# Binding a Bacteroidales protein: side chains for a greasy patch with a charged rim

How can a small protein cover exposed hydrocarbon while accommodating the charges around it? That is the problem posed by this target, a large polyvalent protein-associated domain-containing protein from Bacteroidales, possibly just one domain of it. All structures and binding effects here are computed, and none has been measured.

Target sequence: MDFKEIPTDCSREAIKIREKIIKDYYAQWISEHPDKKIWNKNLGAYIHIKFLSINETYEKASRRYESTLAVLNLTEVLEKAVKVGECPAKRNTRNQKQFEKLYMMQFGNVKLTVGLQRSNQELVQYCITVPQQQSKVK

Starting minibinder: GAEELERVLAEVPPEDAAAAFTKHLLAARSVGELRVLVRFAERHVSAEDAVDALLFRLHYGDGRNTPEERRALKRFARAAMRRLRRERRRQ

The two are predicted to dock like this:
């Protein structure tokens, strides 16, 4: 990925460009992985990419340059992230109704949230971000 | 075209049906191809997987849906959603 084509500022225009970059990236990624899943070594299980994964991620990750870069490293993040906690899904939160619980996972400074889907017990990517109060992450 | 796609899909093993559906749906460039794919999904792909792929193509594909394709995709996604609701009634 050519990083000099990705705007770094927080303007509305820059966010829209990063949203498009993330959406285009997921489209290409899915064409290369039509089964839409990646084996995670730590969990010993597949993490699935679904429509909600993209929908939850592109709006949040596009707000920050570092979060956009993390999404563009999707396969490595999904493969290598390590579970650092879990919590029950909140029943009063619309976006979490389909999940029984959330796994909090970490890869360097990248925070990956994975939901355990009630209907089929699949692990689904929920959100990818790089927290603003950051350590040094490349 | 649609005829060639139908022949290709006839050779897909059952375990590869959802992945094949996703791959060809993202590449399809005519309503005829879309119709072939939806018929395939009705027989060989779960409602959940069909809805997921159709919504992805409609909203997050490469952005090159023609107006005809967009109208067809909306219709097909609604049908797949109805199918999904029927399946969930079984719990």
């Amino acid at each position: 990925m050519d990083f000099k084509e990705i705007p770094t500022d927080c303007s509305r225009e820059a966010i829209k460009i990063r949203e498009k970059i993330i959406k285009d990236y997921y489209a290409q990624w899915i064409s290369e992985h039509p089964d839409k899943k990646i084996w995670n070594k730590n969990l010993g299980a597949y993490i699935h990419i679904k429509f909600l994964s993209i929908n939850e991620t592109y709006e949040k990750a596009s707000r920050r340059y570092e979060s956009t870069l993390a999404v563009l490293n999707l396969t490595e993040v999904l493969e290598k992230a390590v579970k650092v906690g879990e919590c029950p899904a909140k029943r009063n939160t619309r976006n979490q109704k389909q999940f029984e619980k959330l796994y909090m996972m970490q890869f360097g400074n990248v925070k990956l949230t994975v939901g355990l889907q009630r209907s089929n017990q699949e692990l689904v990517q929920y959100c990818i971000t790089v927290p603003q109060q950051q350590s040094k992450v490349k | 075209g649609a005829e060639e796609l139908e022949r290709v899909l006839a050779e897909v093993p059952p375990e590869d049906a959802a992945a094949a559906f996703t791959k060809h749906l993202l590449a399809a460039r005519s309503v005829g191809e879309l119709r072939v794919l939806v018929r395939f999904a009705e027989r060989h792909v779960s409602a959940e997987d069909a809805v997921d792929a159709l919504l992805f193509r409609l909203h997050y594909g490469d952005g090159r849906n023609t107006p005809e394709e967009r109208r067809a995709l909306k219709r097909f996604a609604r049908a797949a959603m109805r199918r999904l609701r029927r399946e969930r009634r079984r719990q």

The target's helices present Ala27, Ile30, Phe51 and Ile54, bordered by Lys23, Asn55 and Tyr58, while its loops supply Pro34, Asp35, Lys36 and Lys50. The binder meets them with helices 2 and 4. Every swap is in the binder, and each mutant is compared with the parent, the best design so far.

## A19R, D52E and L55G

Problem: Binder Ala19 rests on target Pro34 and Asp35. Binder Asp52 forms a salt bridge with target Lys36 and hydrogen-bonds to the backbone of target Phe51, which binder Leu55 also touches. Do these swaps strengthen binding?

Solution: No, predicted binding gets much weaker, with no reliable docking. Glutamate may overreach aspartate's partners, and glycine can destabilize a helix, but the effects cannot be separated.

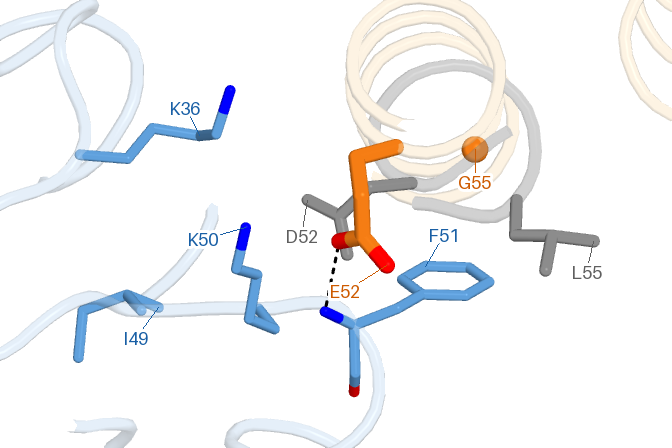
D52E and L55G near target Lys36, Lys50 and Phe51, with old side chains gray, new ones orange and target residues blue. The close-ups each come from a single predicted structure, whose polar contacts are dashed; the text goes by what most predictions agree on, which may be fewer bonds.

## L26P

Problem: Binder Leu26, in helix 2, lies against target Ile30. Does L26P weaken binding?

Solution: Yes, the prediction is weaker and the placement uncertain. Proline lacks the backbone NH that a helix needs and probably distorts this one.

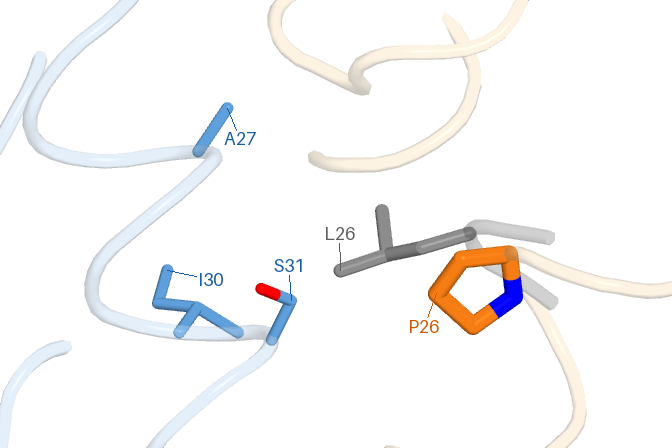
L26P beside target Ala27, Ile30 and Ser31.

## L26I, D52Q and L55H

Problem: Binder Leu26 touches target Ile30, while binder Asp52 and Leu55 engage target Lys36 and Phe51, respectively. Does this mutant hold on more tightly?

Solution: Seemingly not; its modelled grip loosens greatly, leaving no trustworthy pose. Neutral glutamine cannot form a salt bridge, though any of the swaps could contribute.

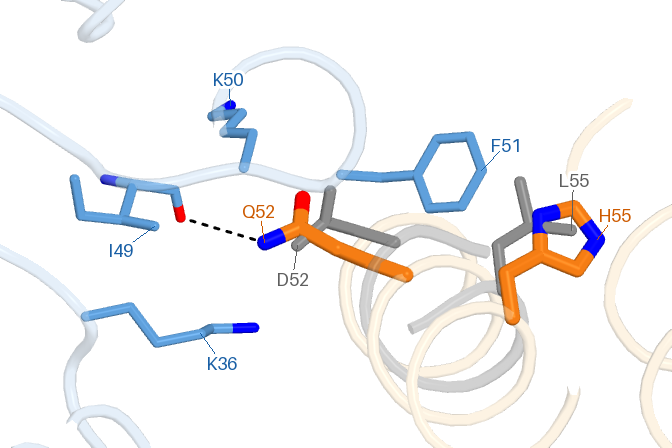
D52Q and L55H near target Lys36, Lys50 and Phe51.

## F56Q

Problem: Binder Phe56, in helix 4, covers target Ala27, Ile30 and Ile54. Is F56Q deleterious to binding?

Solution: Yes, it is predicted to be deleterious. Glutamine retains only the Ile30 contact, and its polar amide is probably a poor cover for this hydrophobic patch.

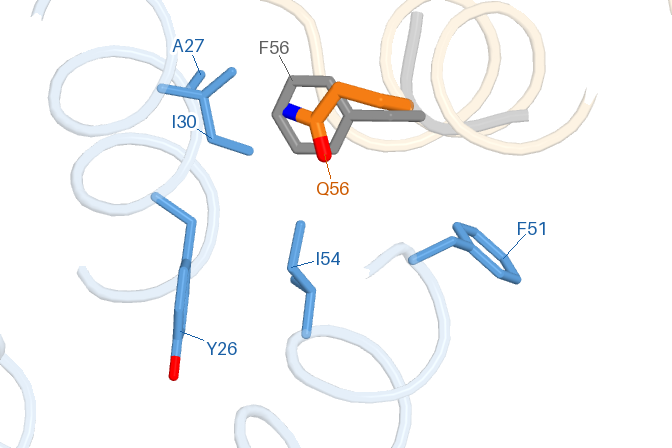
F56Q facing target Ala27, Ile30 and Ile54.

## A19V, L26I and E48K

Problem: Binder Ala19 meets target Pro34, binder Leu26 meets target Ile30, and binder Glu48 pairs with target Lys50. Do these swaps strengthen binding?

Solution: No, computed binding gets far weaker, and no dependable complex emerges. Reversing the charge beside Lys50 could cause repulsion, and valine and isoleucine favor helices less than the residues they replace.

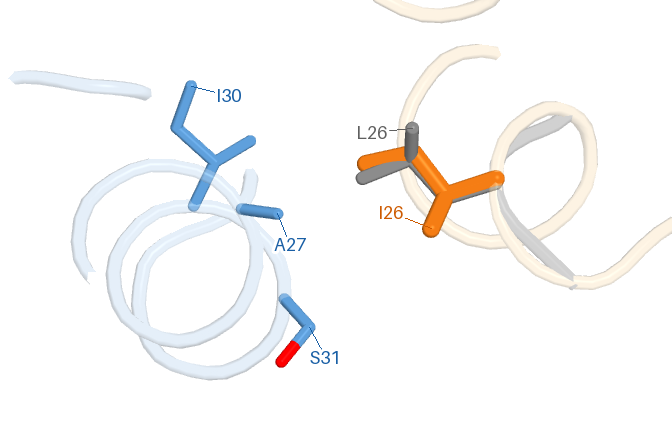
L26I near target Ala27, Ile30 and Ser31, with the mutant laid onto the parent's pose.

## T22N

Problem: Binder Thr22, in helix 2, only grazes target Ile30, Pro34 and Lys36. Does T22N weaken binding?

Solution: No, it greatly strengthens predicted binding, and this mutant becomes the parent. Asparagine hydrogen-bonds to the backbone of Pro34 and leans on Lys36. Its amide apparently reaches a loop carbonyl that the shorter threonine misses.

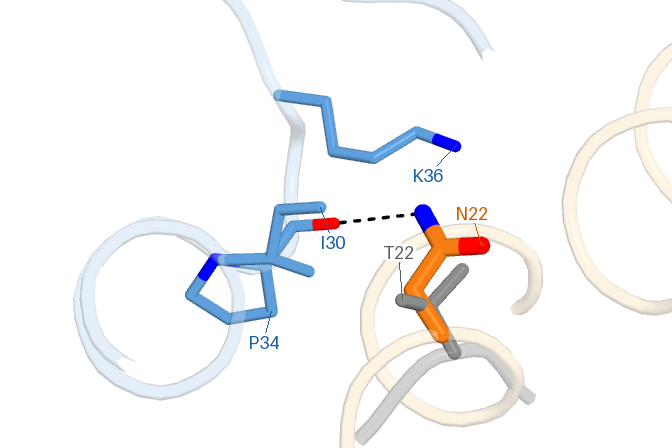
T22N beside target Ile30, Pro34 and Lys36.

## K23I

Problem: In the new parent, binder Lys23 just brushes target Ser31 and Pro34. Does the K23I mutant hold on more tightly?

Solution: Seemingly not; its predicted grip loosens sharply. Isoleucine settles against Pro34, while binder Tyr60 loses its packing with target Asn55. These small changes do not explain so large a drop.

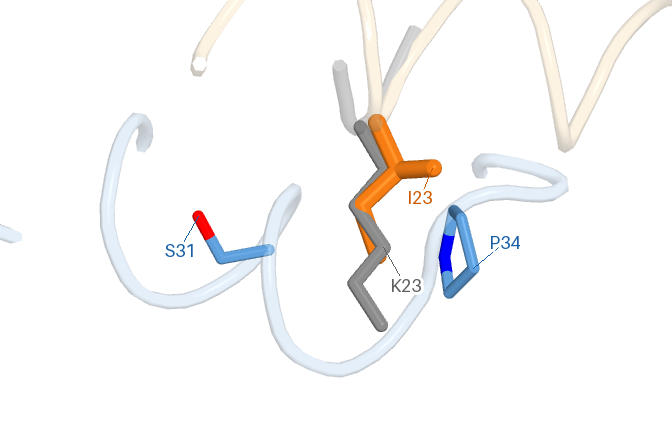
K23I beside target Ser31 and Pro34.

## K23R, L26F and L55E

Problem: Binder Lys23 skims target Ser31 and Pro34, while binder Leu26 and Leu55 touch target Ile30 and Phe51, respectively. Are these swaps deleterious?

Solution: Yes, severely so in the prediction, which finds no convincing pose. Phenylalanine may crowd Ile30, and glutamate may suit Phe51's nonpolar ring poorly, but neither is tested alone.

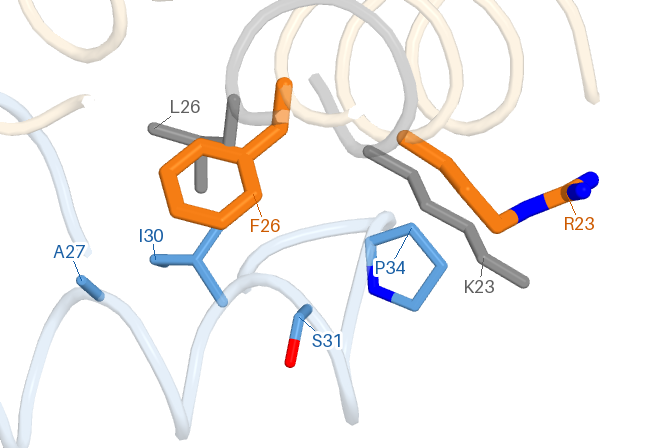
L26F and K23R near target Ile30, Ser31 and Pro34.

## L55Y

Problem: Binder Leu55, in helix 4, sits against target Phe51. Does L55Y strengthen binding?

Solution: No, modelled binding gets much weaker. Tyrosine still touches Phe51, but binder Asn22 loses its hydrogen bond, and binder Tyr60 its packing with target Asn55 and Tyr58. The larger ring may push the whole binder out of position.

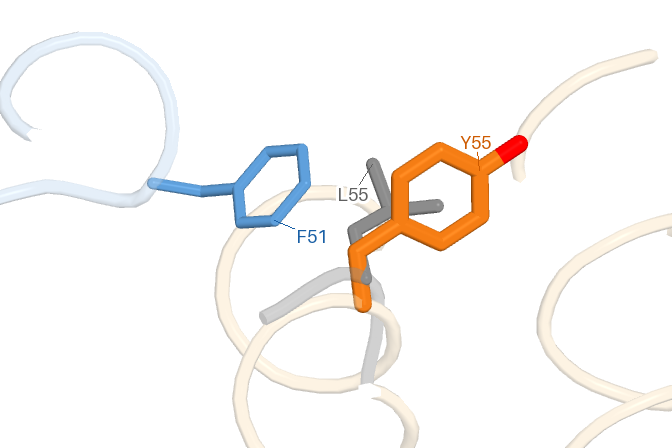
L55Y against target Phe51.

## E48S

Problem: Binder Glu48 now makes only glancing contact with target Lys50, Gln117, Ser119 and Asn120. Does E48S weaken binding?

Solution: Yes, it is expected to. Serine has no lasting contact with the target. Even a loosely placed carboxylate may help by attracting Lys50.

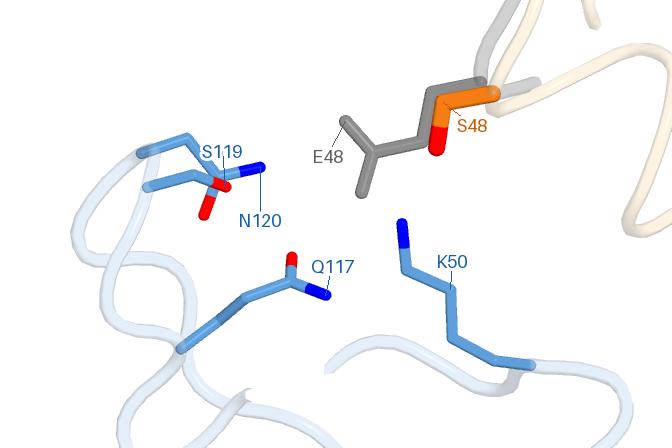
E48S near target Lys50, Gln117, Ser119 and Asn120.

## L55I

Problem: Binder Leu55 still rests on target Phe51. Does the L55I mutant hold on more tightly?

Solution: Seemingly not; its predicted grip stays similar, so the parent keeps leucine. Isoleucine preserves the contact and binder Phe56 also reaches Phe51, while binder Tyr60 loses packing with target Asn55. Matching size and greasiness probably explain the tolerance.

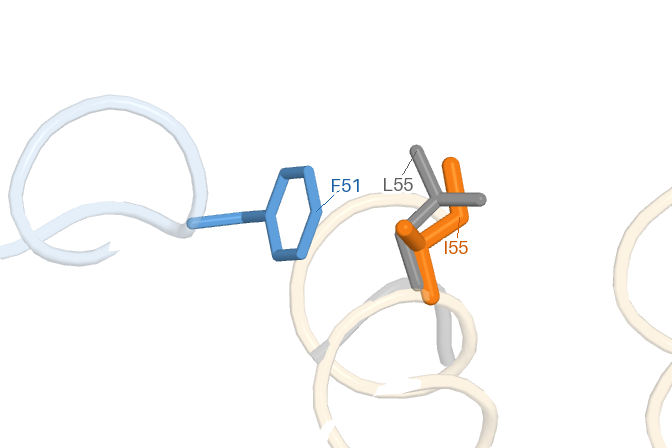
L55I against target Phe51.

## E48Q, F56M and Y60K

Problem: Binder Glu48 lies near target Lys50, and binder Phe56 covers the hydrophobic patch. Binder Tyr60 spans target Lys23, Phe51, Ile54 and Tyr58 and hydrogen-bonds to target Asn55. Are these swaps deleterious?

Solution: Yes, the computed loss is large and the docking unreliable. Likely contributors are the lost aromatic rings, the lost negative charge and a new lysine near target Lys23.

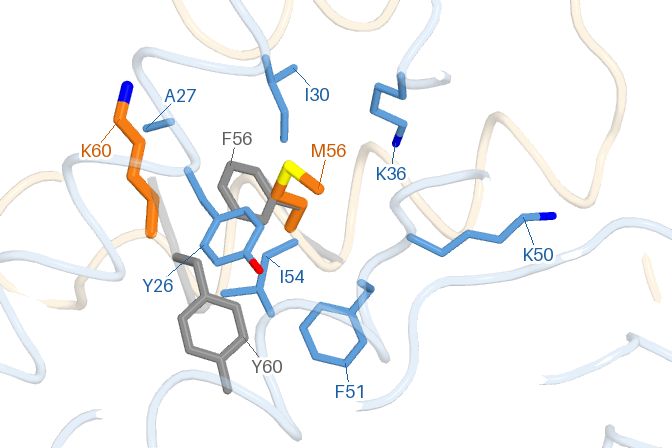
Y60K and F56M near target Ile30, Phe51 and Ile54, with the mutant laid onto the parent's pose.

## A10R, N22T and Y60F

Problem: Binder Ala10, in helix 1, makes no sustained target contact. Binder Asn22 and Tyr60 hydrogen-bond to target Pro34 and Asn55, respectively. Do these swaps strengthen binding?

Solution: No, predicted binding gets far weaker. Arg10 stays clear of the target and Phe60 keeps tyrosine's packing, but both hydrogen bonds vanish. Reversing T22N is the likeliest cause, given its effect alone.

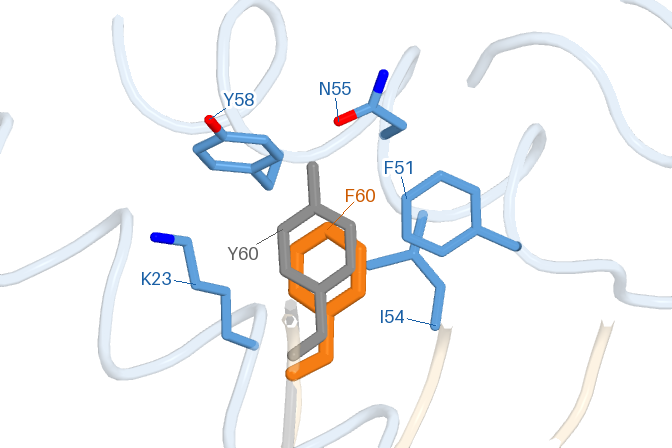
Y60F among target Lys23, Phe51, Ile54, Asn55 and Tyr58.

## N22L, E48A and D52L

Problem: Binder Asn22, Glu48 and Asp52 face target Pro34, Lys50 and Lys36, respectively. Do these swaps weaken binding?

Solution: Yes, drastically in the model, which offers no credible pose. Hydrocarbon side chains form neither hydrogen bonds nor salt bridges, so the target's loops probably lose their polar partners.

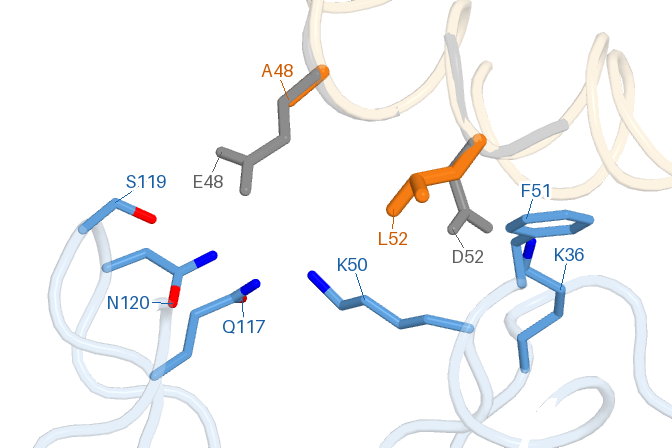
D52L and E48A near target Lys36, Lys50 and Phe51, with the mutant laid onto the parent's pose.

## H59W

Problem: Binder His59, in helix 4, touches only target Phe51. Does the H59W mutant hold on more tightly?

Solution: Seemingly yes; the predicted gain makes it the parent. Trp59 spreads across target Lys23, Phe51, Ile54 and Tyr58, and its backbone hydrogen-bonds to that lysine. Binder Tyr60 shifts to target Ala27, giving up Phe51, Ile54 and its hydrogen bond to Asn55. Binder Leu26 gains target Ala27, and binder Phe56 gains target Phe51. Broader hydrophobic coverage probably outweighs the losses.

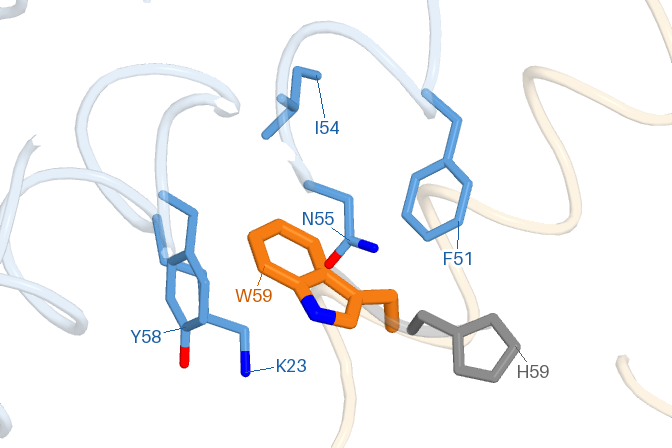
H59W among target Lys23, Phe51, Ile54 and Tyr58.

## W59F, Y60L and K74R

Problem: Binder Trp59 covers the surface around target Phe51, binder Tyr60 touches target Lys23 and Ala27, and binder Lys74, in helix 5, has no regular target contact. Are these swaps deleterious?

Solution: No; together they are predicted to be advantageous, and all pass into the parent. Phe59 loses the backbone hydrogen bond but keeps the packing and adds target Asn55. Leu60 retains tyrosine's contacts, and Arg74 stays off the interface. Binder Arg64 no longer sits close to target Lys20 and Lys23. Better fit and less repulsion may both help, though no single swap can be credited.

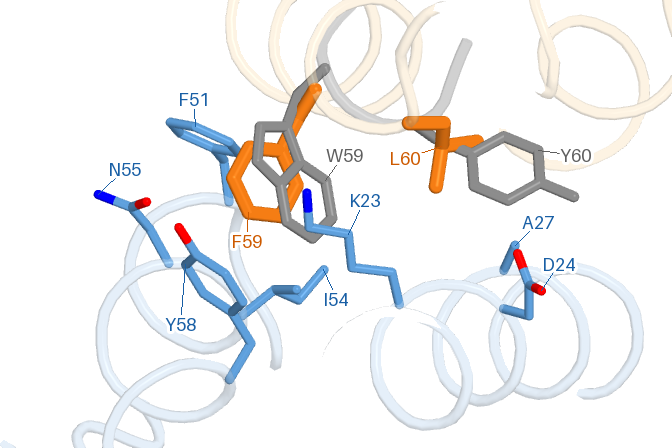
W59F and Y60L near target Lys23, Ala27, Phe51, Asn55 and Tyr58.

## L26V

Problem: Binder Leu26 now touches target Ala27 and Ile30. Does L26V strengthen binding?

Solution: No, predicted binding stays about the same, and leucine remains. Valine keeps Ile30 and trades Ala27 for target Ser31, so a smaller aliphatic group apparently suffices.

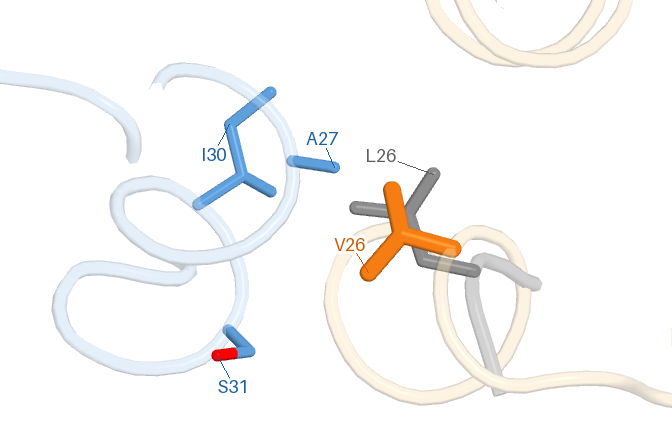
L26V beside target Ala27, Ile30 and Ser31.

## The best design

The best design carries T22N, H59F, Y60L and K74R. It is predicted to bind far better than the start, with a confidently modelled interface.

Final sequence: GAEELERVLAEVPPEDAAAAFNKHLLAARSVGELRVLVRFAERHVSAEDAVDALLFRLFLGDGRNTPEERRALRRFARAAMRRLRRERRRQ

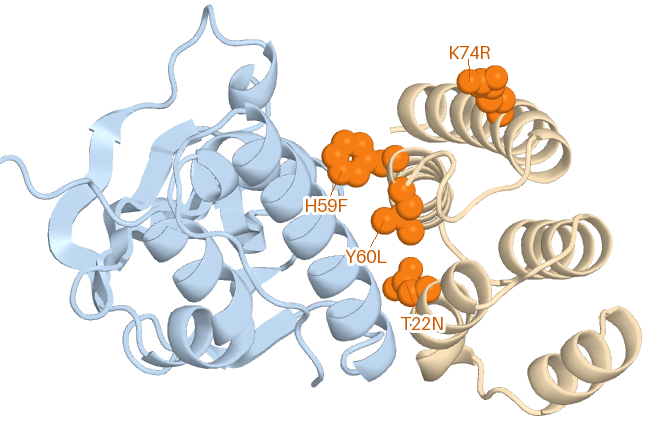
The final complex, with the target pale blue, the binder pale orange and side chains that differ from the start as orange spheres.

## What does this target want?

The predictions favor a hydrophobic center with polar anchors at its edge. Binder Phe56 covers target Ala27, Ile30 and Ile54. Binder position 59 favors a large hydrophobic ring between target Lys23, Phe51 and Tyr58, and leucine serves beside it at 60. Binder positions 26 and 55 suit aliphatic side chains: leucine or valine at 26, leucine or isoleucine at 55.

At the edge, the predictions favor binder Asn22 for the backbone of target Pro34 and binder Glu48 near target Lys50. Binder Asp52 links target Lys36 and the backbone of Phe51, and every mutant replacing it fares badly, although always alongside other swaps.

In the binder, the predictions argue against proline at 26, isoleucine at 23, tyrosine at 55, glutamine at 56 and stripping away the polar anchors.